A threonine on a short stretch of helix sits at the heart of the site we are looking at, with a glutamate beside it and a leucine-bearing loop just before it. It belongs to our target, the UPF0223 protein EF_2462 from Enterococcus faecalis, and our binder is a nanobody. Nothing here rests on measurement: every structure and every effect is predicted.

Here is the target: MKDYQYPLDLDWTTEEMVIVTNMWTAVEQANETGLPVDKFLTTYQQFKTVVKSIGEEKRLGREFENASGYSLYRTLQQAKKQGSGKLKLGDD

And here is the starting nanobody: QLQLVESGGGLVQAGGSMRLSCAASRNDPDLPYGWHRQAPGKQRELVAKIFKSITVYADSVKGRFTISRDNTKNTVYLQMNSLKVEDTAVYYCAARYLGSSEEYWGQGTQVTVSS

Co-folded model of the target and the binder:
């Protein structure tokens, strides 16, 4: 059981909350067990349909990192650099 | 038709704890729920939401309130700790099926926090 809560916005619909939750789960997976790069990037594109501004993305990413220790930004940069295969931070 | 019935409200001293229950007439584990409250003279406000294991809270209750559900009892709970006088309100349980604009509401349960 996690010791932290995901940053979510009360104003989002349930559908939007699920989309954003999937982003946080993908960041956790990338930093723990790994997941396919293409799945991570697809999840990120869906996340951007809800969190459209760069400023809000950075704010939420900081909140998540403060709670979890995992960076959306660094994970995303690794996914883009790698382009394919398994995304798992700390394996390279 | 989905029916929601709140219970567990009453009088409690500031600093105390109370658990509200929302019993649903259907067994629907994928139904999102929310707790709302309305204080005298104020607009109704959302306090917490739950969908499966996903929860989100208003800043005013974060760290003090916990929303949860027990699918075996078709019941959603709101555990309220460290209660403050400003938490005094009628608390409502609400639900909306995914993809629907129609919301279902209970009749509410009064919570009164005394100093």
């Amino acid at each position: 059981m996690k010791d932290y809560q995901y940053p979510l916005d009360l104003d989002w619909t349930t559908e939007e909350m699920v989309i954003v939750t999937n982003m946080w789960t993908a960041v956790e997976q990338a930093n723990e067990t790994g997941l396919p790069v293409d799945k991570f990037l697809t999840t990120y594109q869906q996340f951007k349909t809800v969190v459209k501004s760069i400023g809000e993305e950075k704010r939420l990413g900081r909140e998540f990192e403060n709670a979890s220790g995992y960076s959306l930004y660094r994970t995303l940069q690794q996914a883009k650099k790698q382009g394919s295969g398994k995304l798992k931070l700390g394996d390279d | 038709q989905l029916q929601l019935v709140e219970s567990g409200g009453g009088l409690v001293q500031a600093g105390g704890s109370m658990r509200l229950s929302c019993a649903a007439s259907r067994n629907d584990p994928d139904l999102p729920y929310g707790w709302h409250r309305q204080a005298p003279g104020k607009q109704r406000e959302l306090v917490a939401k739950i969908f499966k294991s996903i929860t989100v809270y208003a800043d005013s209750v974060k760290g003090r309130f916990t929303i949860s559900r027990d699918n075996t009892k078709n019941t959603v709970y709101l555990q309220m700790n460290s209660l403050k006088v400003e938490d005094t309100a009628v608390y409502y349980c609400a639900a909306r099926y995914l993809g629907s604009s129609e919301e279902y509401w209970g009749q509410g349960t009064q919570v009164t926090v005394s100093s």

We number sequentially along each chain, without an antibody scheme. That threonine is T14, and the binder's P32, F51 and L98 gather around it. From CDR2, K49 hydrogen-bonds to the target's backbone at L10 and W12, while I54 rests on the helix and V56 covers the loop. Each variant is compared with the best design so far, the parent sequence.

We begin with T55Y, which is expected to leave the complex about as stable as before. In CDR2, the threonine only grazes the target's L8, while the tyrosine lies against Q5. The new contact brings no clear benefit, and the parent sequence stays.

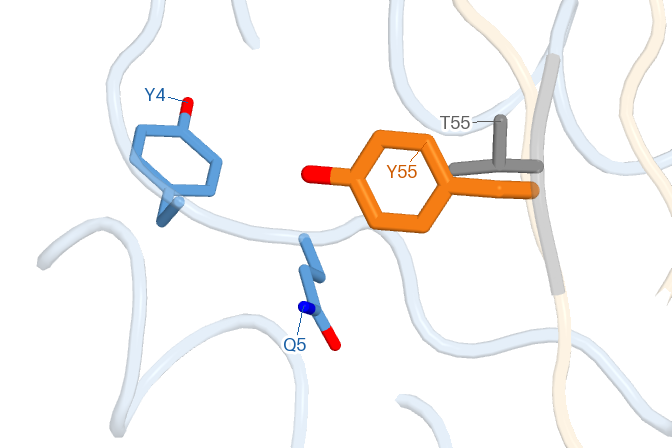
T55Y near the target's Y4 and Q5, with the old side chain in gray, the new one in orange and target residues in blue. Here and below, any dashes link polar atoms that lie close in one sampled model; the text counts only contacts that most of the models share.

The L98F variant is predicted to engage the target less strongly than the parent sequence. This CDR3 leucine rests on the target's T14, and with phenylalanine the binder finds no reliable placement. Perhaps the ring is hard to accommodate among its present neighbors. The leucine stays.

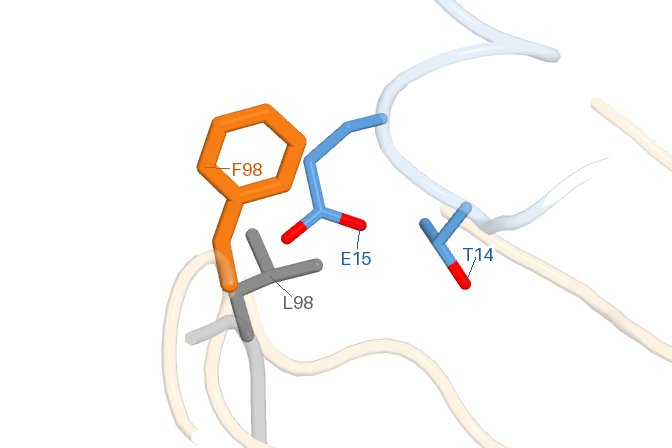
L98F beside the target's T14 and E15.

With P32A and L98F together, predicted binding is better than that of the parent sequence. A32 in CDR1 still touches the target's T14, F98 reaches both T14 and E15, and the binder's R96 gains a hydrogen bond to T14. Only the alanine separates this variant from the previous one, so removing proline may give the ring room or flexibility. We carry both forward.

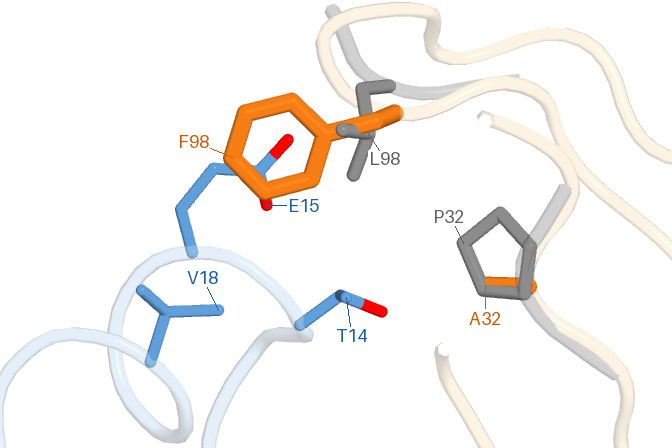
P32A and L98F with the target's T14, E15 and V18.

V56A is expected to make little difference to the complex. Valine spans the target's L8, D9, L10 and M17, whereas alanine reaches only L10. New contacts may compensate, as the binder's Y57 meets Q5 and its F98 meets V18. We keep the valine.

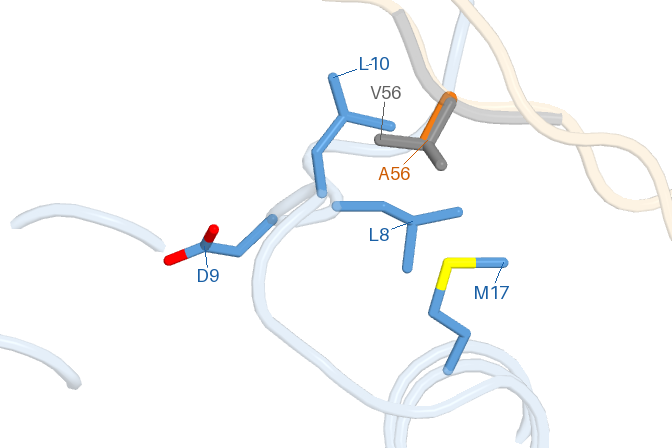
V56A with the target's L8, D9, L10 and M17.

The variant with F51Y and E102I is modelled as engaging the target far less strongly. In the parent sequence, F51 lies on the target's T14 and V18, and E102 in CDR3 has no lasting contact. The variant has no dependable bound arrangement, so contacts cannot tell us which substitution is responsible. Neither is kept.

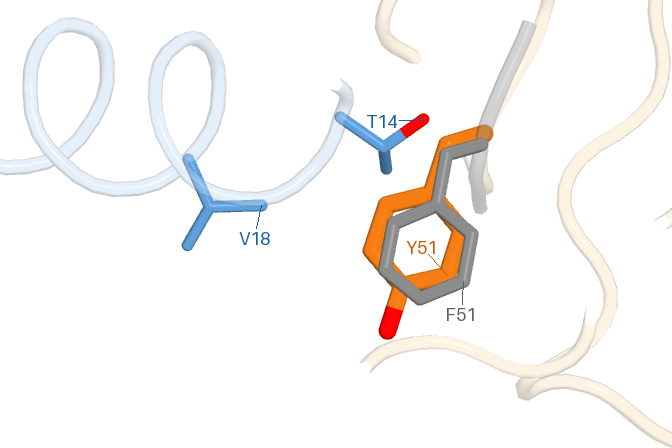
F51Y beside the target's T14 and V18.

After L31I, F51Y and R96H, computed binding is slightly better. Position 31 in CDR1 has no stable contact either way, and Y51 covers the target's T14 and V18 as phenylalanine did. In CDR3, H96 preserves arginine's hydrogen bond to T14 but gives up its salt bridge with E15. So tyrosine can fit at 51, though we cannot divide the credit. All three enter the parent sequence.

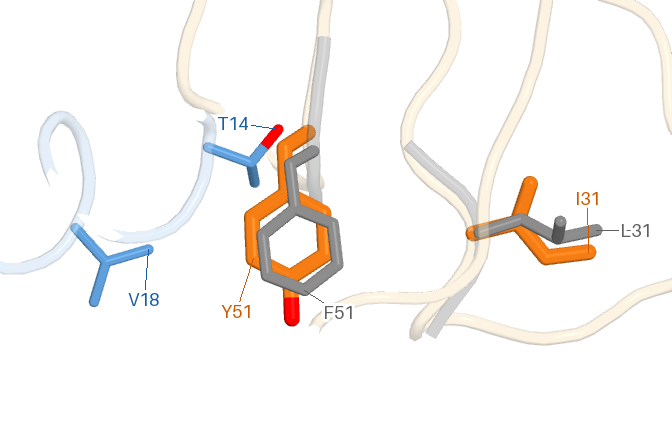
F51Y and L31I with the target's T14 and V18.

D28S with E102L is expected to leave the strength of the complex essentially unchanged. Neither position, in CDR1 or CDR3, holds on to the target before or after, which may be why losing these charges matters little. We adopt neither.

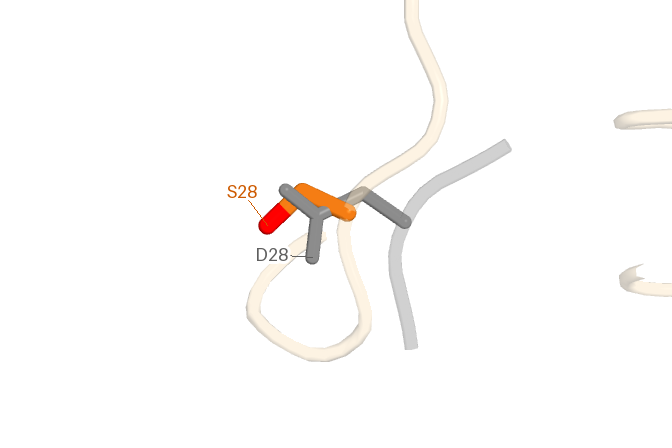
D28S, with no target residue near enough to draw.

Now T55Y again, and this variant is predicted to engage the target slightly more strongly. As before, a glancing touch on the target's L8 gives way to a ring against Q5, plausibly burying more surface. We carry it forward, remembering that the same contact made no clear difference earlier.

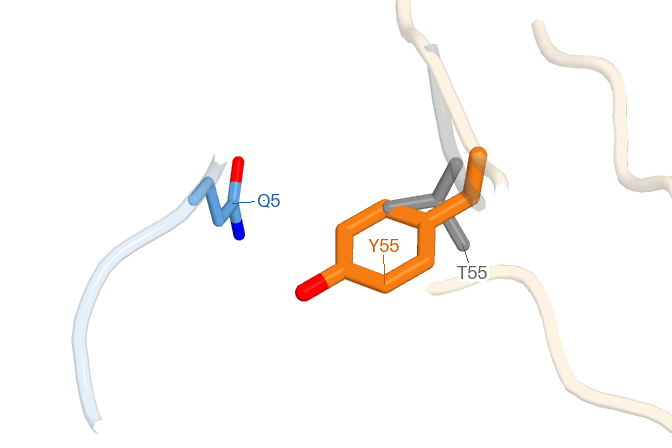
T55Y beside the target's Q5.

With Y33F and Y55T, predicted binding is on par with the parent sequence, which we retain. Position 33 in CDR1 has no steady partner. Position 55 lets go of the target's Q5, but the binder's Y57 takes it up, perhaps compensating. Notice that K49 trades its backbone hydrogen bonds for one to the target's T14, with no evident net cost.

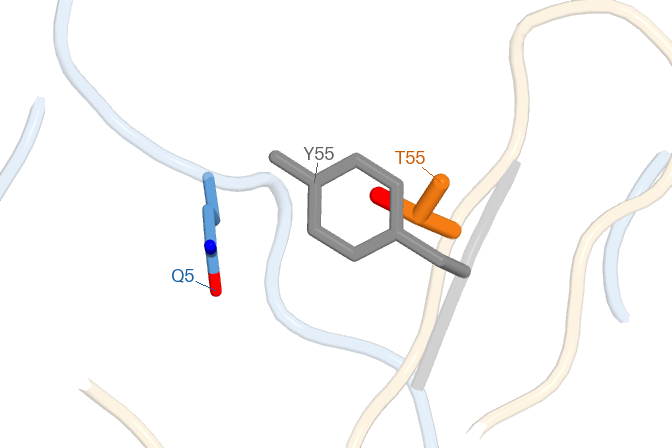
Y55T beside the target's Q5.

H96Y is expected to weaken the complex greatly, and we leave it behind. Histidine hydrogen-bonds to the target's T14, while tyrosine makes no lasting contact, possibly because it is too long for this spot. The binder's K49 also leaves the target backbone, but we just saw that tolerated, so the loss at 96 is the likelier cause.

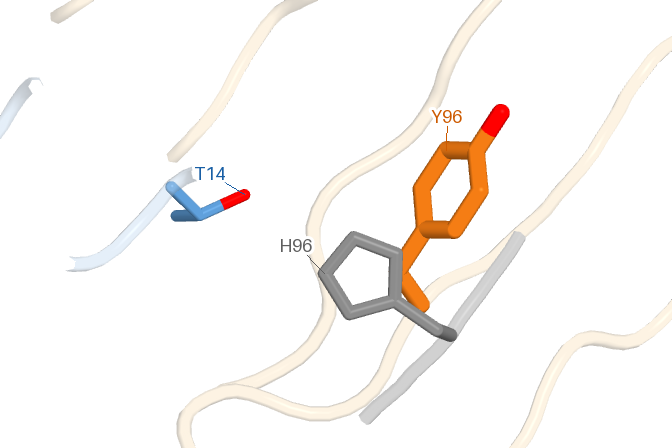
H96Y beside the target's T14.

The D28S and Y55T variant is computed to engage the target about as strongly as the parent sequence, which stands. Position 28 remains out of contact, and threonine at 55 merely brushes the target's L8. The ring on Q5 therefore seems a marginal contributor.

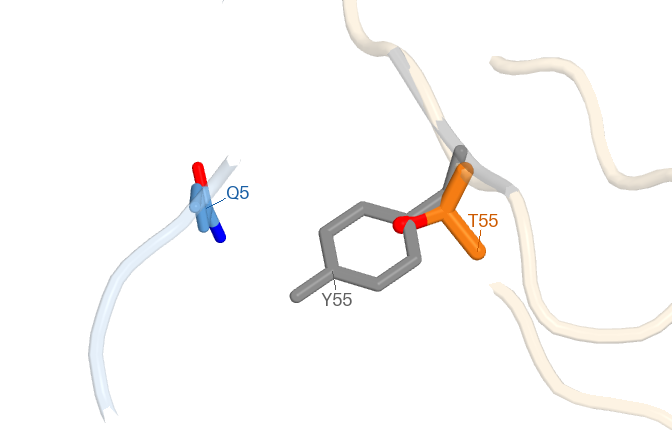
Y55T with the target's Q5.

After K52D, Y55T and H96E, predicted binding is far worse, and none is kept. Position 52 in CDR2 has no steady contact, T55 skims the target's Q5 and L8, and K49 again leaves the target backbone. E96 still hydrogen-bonds to T14, so that bond alone is not enough. Added negative charge may be repelled by the target's D9 and E15, though no substitution is isolated here.

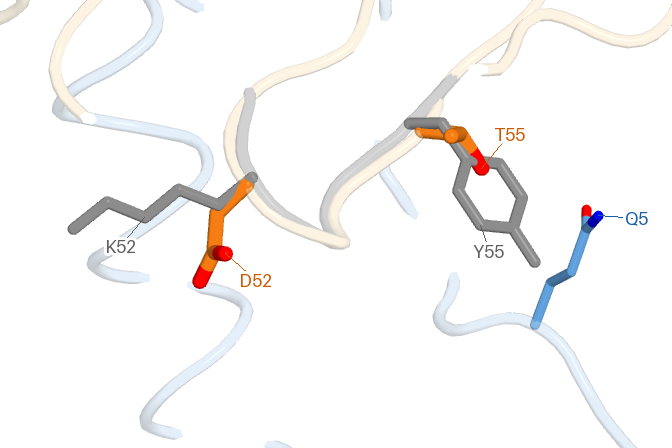
Y55T and K52D with the target's Q5.

K49W, Y55S and Y57L together are expected to weaken the complex slightly. Tryptophan replaces lysine's backbone hydrogen bonds with nonpolar contacts to the target's L8, M17 and V18. S55 hardly reaches Q5, while L57 forms a backbone hydrogen bond to it. The binder shifts, and its I54 comes off M17 and V18, which may offset the gains. The parent sequence stays.

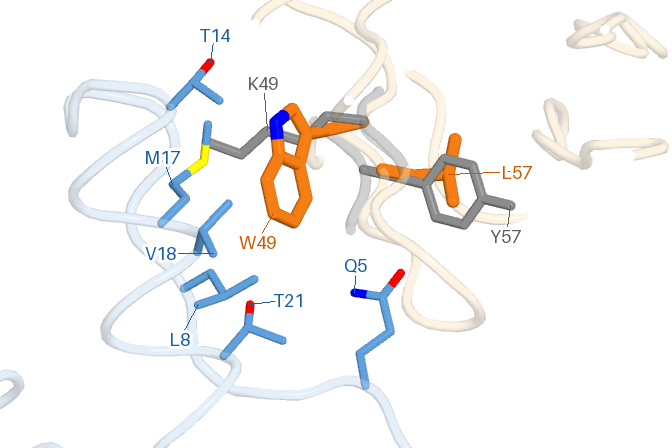
K49W and Y57L with the target's Q5, L8, T14, M17, V18 and T21, the old binder overlaid on the new pose.

The I54Y and V56D variant is predicted to engage the target far less strongly, and is set aside. I54 normally rests on the target's M17, V18 and T21, and V56 on L8, D9 and L10; now no trustworthy placement emerges. A bulky ring could crowd the helix, and aspartate could sit poorly among leucines and beside D9, but we cannot separate the two.

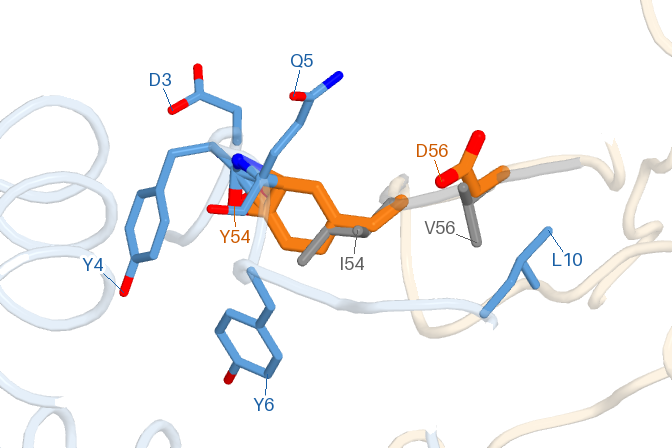
I54Y and V56D with the target's D3, Y4, Q5, Y6 and L10, the old binder overlaid on the new pose.

The best design overall carries L31I, P32A, F51Y, T55Y, R96H and L98F. Its predicted binding is far better than that of the starting nanobody, with moderate confidence in the modelled interface.

Here is its sequence: QLQLVESGGGLVQAGGSMRLSCAASRNDPDIAYGWHRQAPGKQRELVAKIYKSIYVYADSVKGRFTISRDNTKNTVYLQMNSLKVEDTAVYYCAAHYFGSSEEYWGQGTQVTVSS

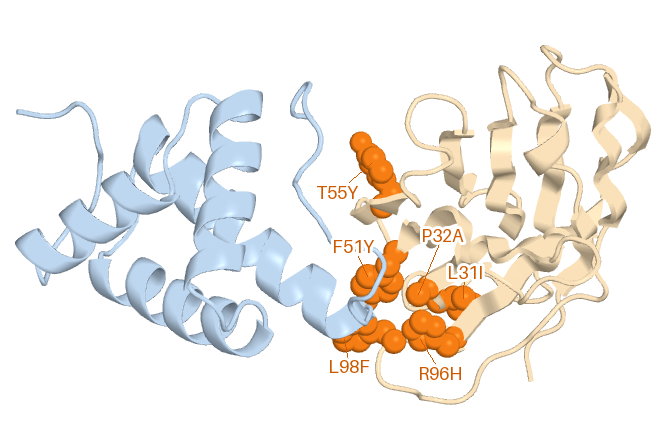
The whole final complex, with the target in pale blue, the binder in pale orange and side chains that differ from the start as orange spheres.

So what does this target want? Around its T14, the predictions favor an aromatic ring at binder position 51, phenylalanine at 98 paired with alanine at 32, and a hydrogen-bonding histidine or arginine at 96. Along its leucine loop and the nonpolar face of its helix, they favor keeping the binder's aliphatic L46, I54 and V56, although alanine is tolerated at 56, with K49 offering hydrogen bonds. Tyrosine at 55 adds a little at most. They advise against tyrosine at 96, phenylalanine at 98 while proline remains at 32, acids at 52 and 96 together, and a bulky ring at 54 combined with an acid at 56.